Side-chain swaps in a nanobody against a DUF465 protein

The target is a DUF465 domain-containing protein from Phreatobacter, possibly a single domain of it: MAPSDVYHLAELDQMIERLRADLRDISERAASADGNASEERLADMLATQEARLQDLLAKREEILAKAEKGGRDAG

The starting binder is a nanobody, numbered sequentially along its chain: QVKLQESGGGLVQPGESLTLSCAVSVRDLSTYQMGWYRQAPGKQREMVASISTLDITIYLDSVKGRFTVSRDNTKNTVKLQMNSLKPEDTAIYYCNALRVTRGGASNYWGQGTQVTVSS

All structures and outcomes here come from computing and comparing modelled complexes, and none is measured.

1. Is any binding penalty predicted from swapping S52N, Y59M and R102W into the starting binder, the first template? Prediction: yes, a penalty. In the template, S52 in CDR2 hydrogen-bonds to target E50, while Y59 and R102 only graze target R24 and E40. The variant has no reliable pose, so its contacts cannot show which swap matters. The template stays.

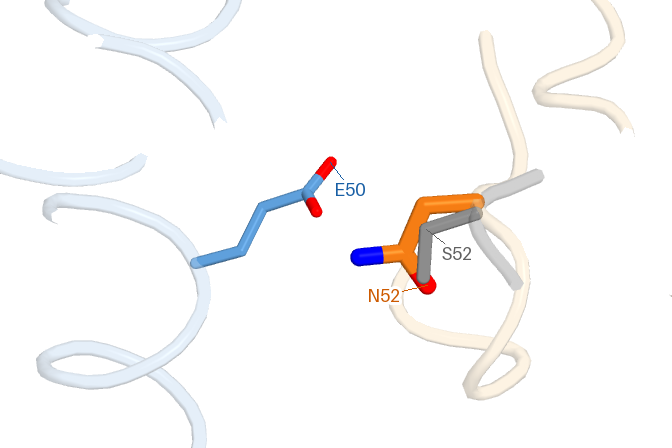
Binder swap S52N beside target E50, with the old side chain gray, the new one orange and target residues blue, as in every close-up. Here and below, any dashes link polar atoms that lie close in one sampled model; the discussion ignores those that don't recur across predictions.

2. Is the variant with I58D, L98E and N107G predicted to bind more tightly than the template? Prediction: no, binding is weaker. Binder I58 rests against target L23 and R24, L98 against target A30, and N107 hydrogen-bonds to the target's A31 backbone. Putting charges on two greasy contacts and deleting a side chain could each be costly, but no clear pose emerges to separate them. None is kept.

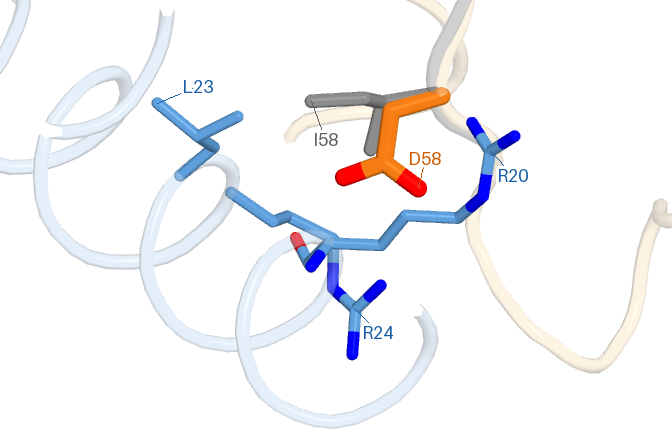
I58D near target R20, L23 and R24, with the variant overlaid on the template's pose.

3. Weaker or stronger in the model: the binder with S52Y and D55F? Prediction: stronger. Serine 52 only hydrogen-bonded to target E50, whereas tyrosine packs against target L23 and E50 and hydrogen-bonds to S27 and the L23 backbone. Binder position 55, previously without a steady contact, now bonds to E50 through its backbone, as does its neighbour L54, though binder Q33 loses its bond to S27. The ring's reach and the removal of an acid near E50 may both help. The pair enters the template.

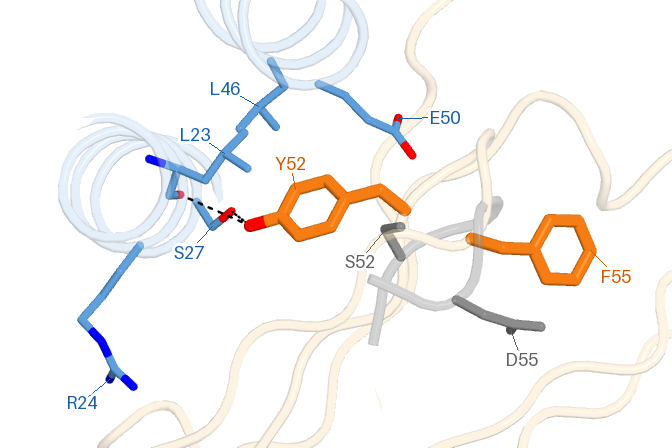
S52Y and D55F with target L23, S27, L46 and E50.

4. True or false: N107F is predicted to cost the binder some of its binding. Prediction: true, a great deal is lost. In the current template, this CDR3 asparagine hydrogen-bonds to target E39 and to the backbone of A30 and A31. Phenylalanine is much bulkier and cannot make those side-chain bonds. The variant finds no dependable pose, leaving both explanations open, and N107 stays.

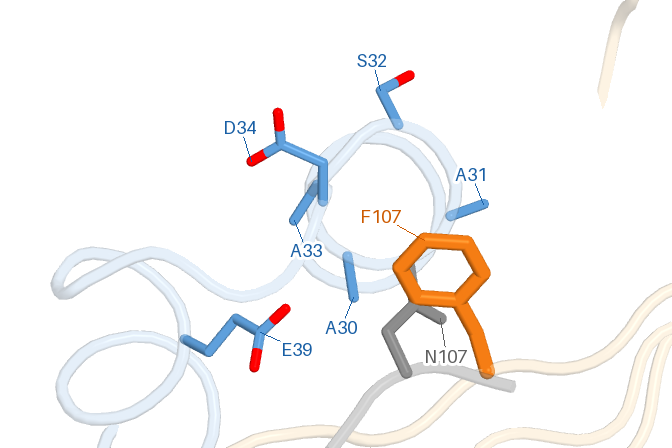
N107F beside target A30, A31 and E39.

5. Are I56K and I58D expected to increase affinity? Prediction: no, a large decrease is expected. These CDR2 isoleucines lie against the target's helices, I56 on E50, L53 and Q54, and I58 on R20, L23 and R24. Although each new charge has an opposite charge nearby, the complex cannot be modelled with confidence. Losing nonpolar cover over the target's leucines is a plausible cause. Both swaps are dropped.

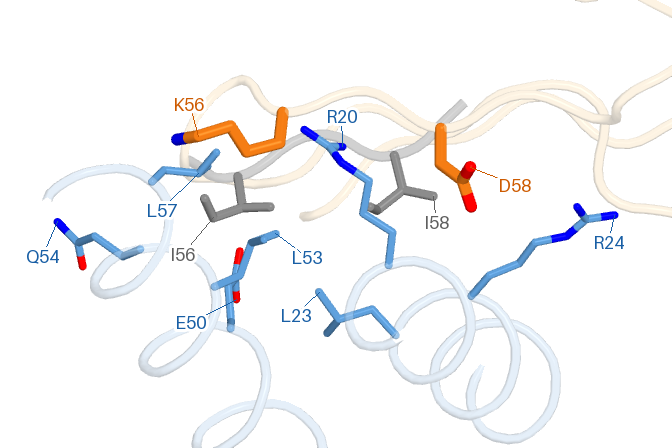
I56K and I58D with target R20, L23, R24, E50 and L53.

6. Does the model show any binding penalty from I56L and T57I? Prediction: yes, a penalty. Leucine keeps position 56 greasy but moves its branch point, which could alter the fit against target E50, L53 and Q54. Binder T57 holds target R20 through its backbone, which isoleucine could also do. With no trustworthy pose, the contacts do not explain the loss. The template stands.

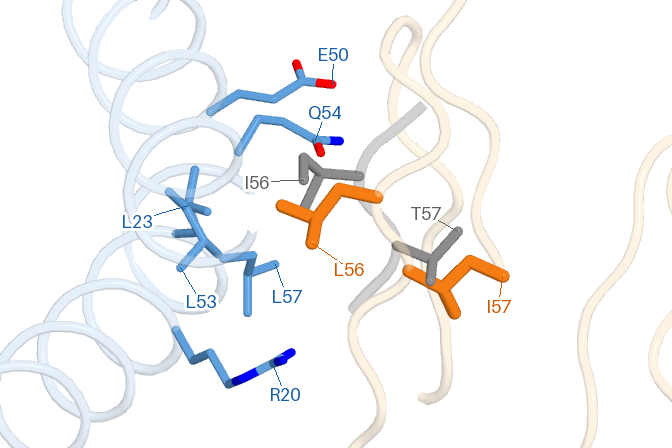
I56L and T57I near target R20, E50, L53 and Q54.

7. Does the variant with A105K and N107V bind more tightly in the model? Prediction: no, binding is essentially unchanged. Alanine 105 hardly reaches the target, while lysine packs on target A30 and E39 and hydrogen-bonds to the backbone of A30 and S32. Valine 107 still rests on target A31 but gives up the asparagine's hydrogen bonds. Framework contacts also shift, and the gains and losses seem to cancel. Neither swap is adopted.

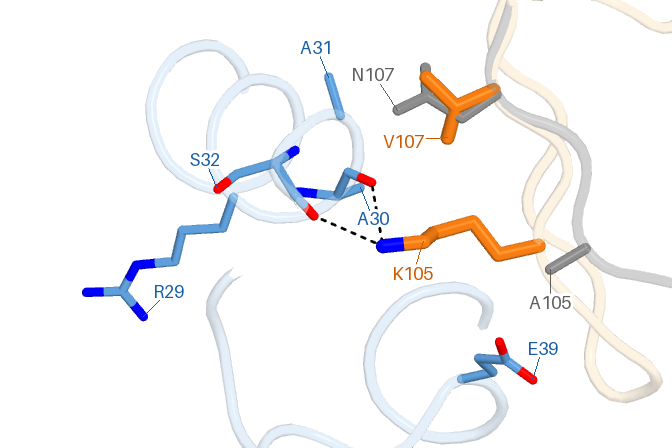
A105K and N107V with target A30, A31, S32 and E39, the old binder overlaid on the new pose.

8. Weaker or stronger, as modelled: the binder with Y59K? Prediction: neither. Binder Y59 now has a backbone hydrogen bond to target R24. Lysine only brushes that arginine, while binder L54 picks up a contact with target A51. This edge of CDR2 appears to contribute little, and the tyrosine remains.

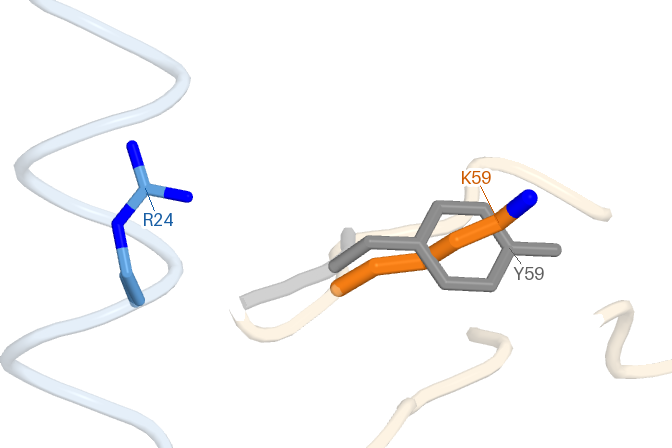
Y59K next to target R24.

9. True or false: L98Q would cost the binder some predicted binding. Prediction: false, binding is retained. Leucine 98, in CDR3, lies on target A30 and A43. Glutamine keeps A30, gives up A43, and instead packs on target S27 and hydrogen-bonds to its backbone. The polar contact apparently offsets the lost packing without improving on it, so the template keeps leucine.

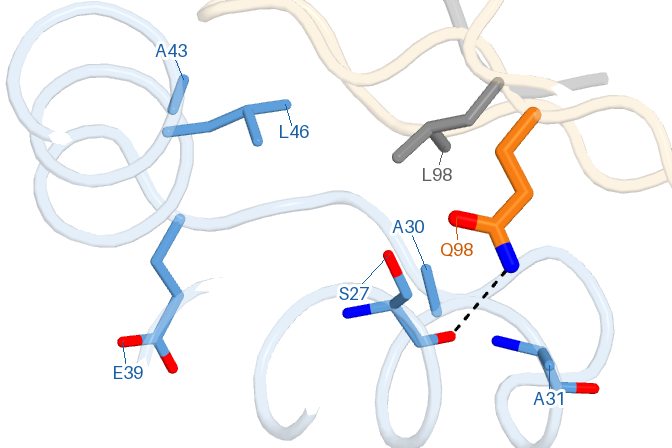
L98Q among target S27, A30 and A43.

10. Is N107T expected to raise affinity? Prediction: no, no change is expected. Threonine loses the asparagine's hydrogen bonds to target A30, A31 and E39, and only skims A30, A31 and A33. Those bonds therefore look dispensable. Since valine is also tolerated in round 7, bulk is the likelier problem with phenylalanine in round 4. N107 is retained.

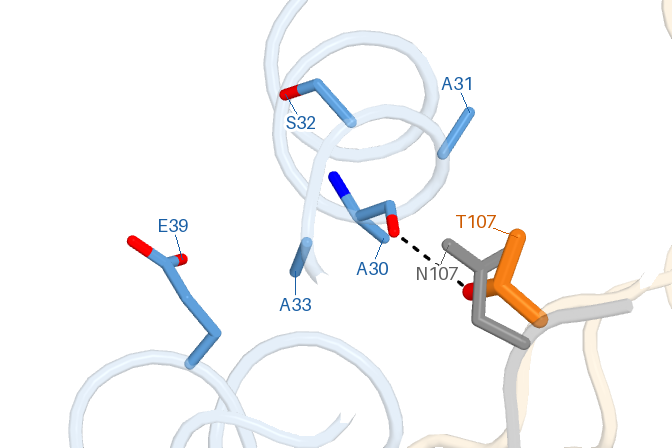
N107T beside target A30, A31, A33 and E39.

11. Any predicted binding penalty from T57I and V100T? Prediction: none, and no bonus either. Isoleucine 57 preserves the backbone bond to target R20, and threonine 100 loosens the valine's contact with target A43. That T57I is tolerated here suggests I56L is the main liability in round 6, although it is never tested alone. The template is unchanged.

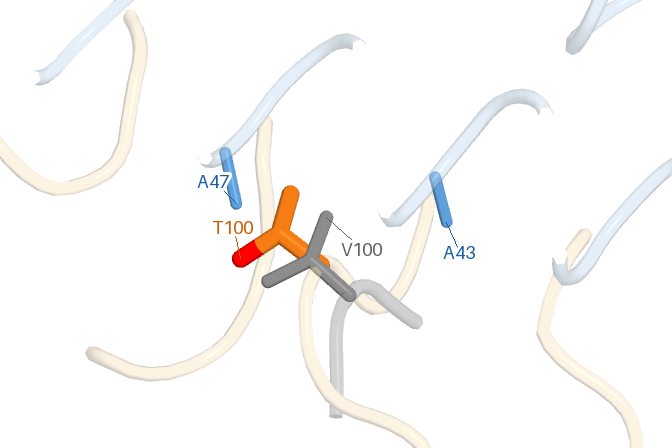
V100T near target A43 and A47.

12. Is the binder with I56Y and S106Y predicted to hold the target more tightly? Prediction: no, binding is far weaker. In the template, I56 fits against target E50, L53 and Q54, and S106 in CDR3 bonds to target E39 through its backbone. Either large ring could crowd the interface, and no reliable pose shows which. Position 56 is a suspect, given rounds 5 and 6. Both swaps are discarded.

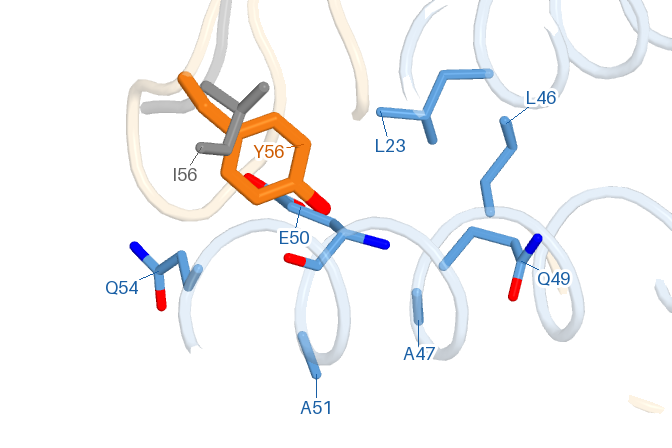
I56Y near target L46, E50 and Q54, with the variant overlaid on the template's pose.

13. Weaker or stronger by computation: the binder with Y52F and I56T? Prediction: stronger. Phenylalanine 52 lacks the hydroxyl that bonded to target L23 and S27, but packs on L23, L46 and E50, and binder Q33 regains its bond to S27. Threonine 56 branches close to the backbone like isoleucine and still packs on target E50 and L53, while adding hydrogen bonds to E50 and Q54. A compact polar residue seems to suit this partly polar patch, though the swaps are not separated. Both join the template.

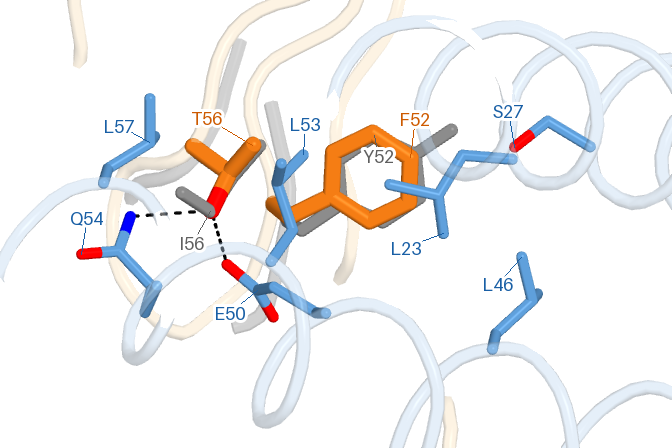
Y52F and I56T with target L23, L46, E50, L53 and Q54.

14. True or false: L98F costs the binder some of its modelled binding. Prediction: false, it gains a great deal. In this template, leucine 98 packs only on target A30. Phenylalanine also reaches target E39, L42, A43 and L46, and binder N107 gains a bond to the target's A33 backbone. The ring probably fills a largely hydrophobic hollow between helices, where small alanines leave room that neither leucine nor glutamine uses fully. F98 is carried forward.

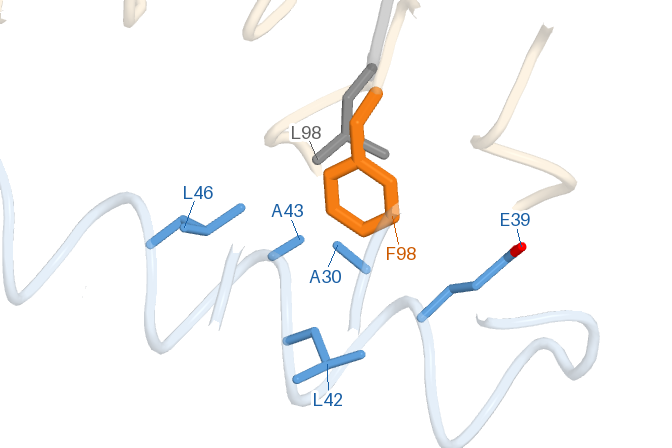
L98F among target A30, E39, L42, A43 and L46.

15. Is R102S expected to increase affinity for the target? Prediction: no, it should stay about level. Binder R102, in CDR3, only grazes target E40, and serine makes no lasting contact. Opposite charges nearby seem to add little without a settled salt bridge. The template keeps arginine.

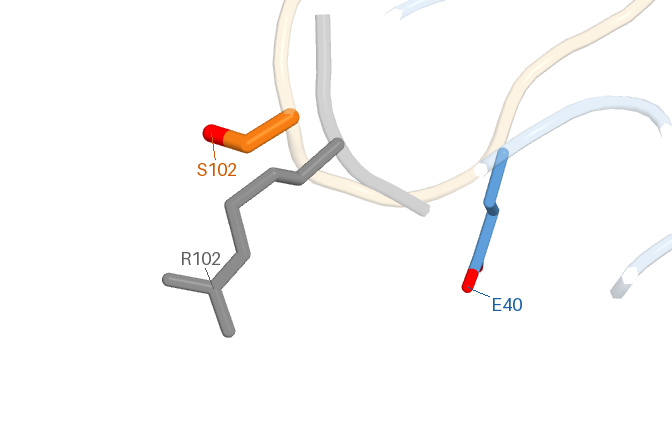
R102S near target E40.

16. Is there any computed binding penalty from F52Y, T53V and S106H? Prediction: none; it is a bonus. Tyrosine 52 restores the hydrogen bonds to target S27 and the L23 backbone, again at the expense of binder Q33's bond. Valine 53 loses the threonine's side-chain bond to target E50 but keeps the backbone one. Histidine 106 likewise keeps its backbone bond to target E39, and trades the serine's side-chain bond for packing on E39 and a hydrogen bond to E40. Binder G103 also bonds to E40. The credit cannot be divided, and all three enter the template.

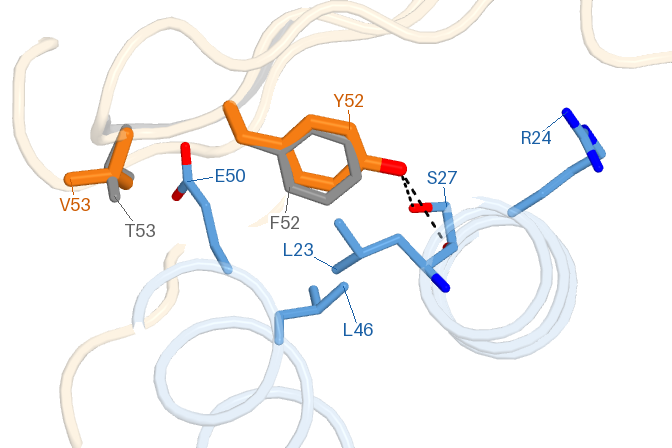
F52Y and T53V with target L23, S27, L46 and E50.

17. Does the variant with Y52R, F55Y and N96D have tighter predicted binding than the template? Prediction: no, binding is much weaker. Arginine replaces a ring lying on target L23, L46 and E50 with a flexible, charged chain. Binder F55 bonds to E50 only through its backbone, and N96 scarcely meets target A31. Losing the ring is a plausible cause, but the variant has no dependable pose to confirm it. The template stays.

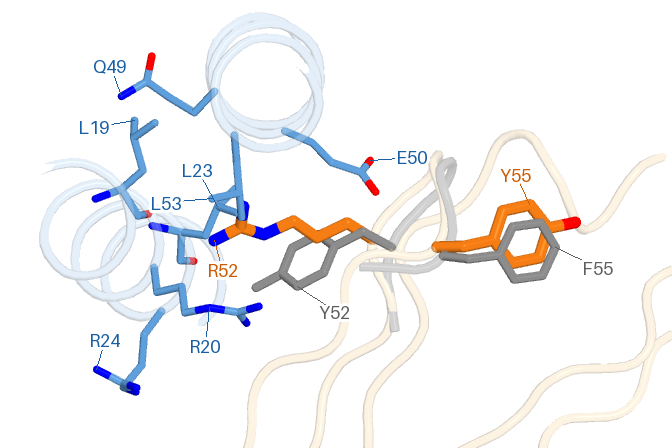
Y52R and F55Y near target L23, R24 and E50, with the variant overlaid on the template's pose.

The best design is the template from round 16, with a confidently modelled interface and far better predicted binding than the start. It carries S52Y, T53V, D55F, I56T, L98F and S106H: QVKLQESGGGLVQPGESLTLSCAVSVRDLSTYQMGWYRQAPGKQREMVASIYVLFTTIYLDSVKGRFTVSRDNTKNTVKLQMNSLKPEDTAIYYCNAFRVTRGGAHNYWGQGTQVTVSS

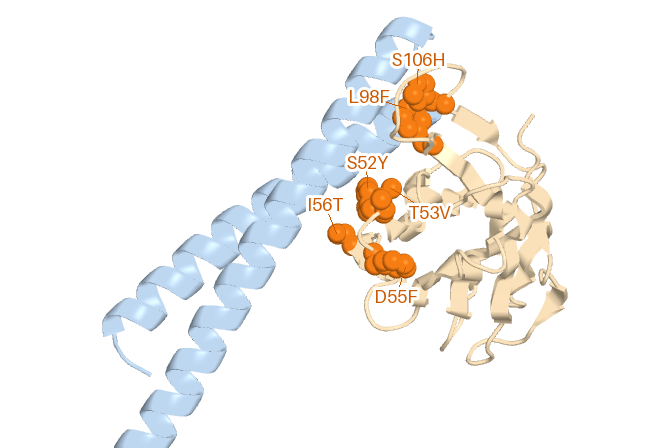
The final complex, with the target pale blue, the binder pale orange and the side chains that differ from the start as orange spheres.

On this mostly helical surface, the predictions favor two aromatic anchors. The clearest is phenylalanine at binder position 98, against target A30, L42, A43 and L46. The other is tyrosine or phenylalanine at 52, against target L23, L46 and E50. Around target E50, they favor a CDR2 that offers backbone hydrogen bonds from positions 53 to 56, with a compact threonine at 56 also reaching target Q54. The favored design keeps isoleucine at 58 over target L23 and R24, histidine at 106 beside target E39 and E40, and a modest side chain at 107, which joins binder framework residues Y37 and W109 around target A31.

Binder positions 57, 59, 100 and 102 tolerate some change without predicted gain. The predictions argue against phenylalanine at 107. Less firmly, because these swaps come only in combinations, they disfavor asparagine or arginine at 52, leucine, lysine or tyrosine at 56, and aspartate at 58.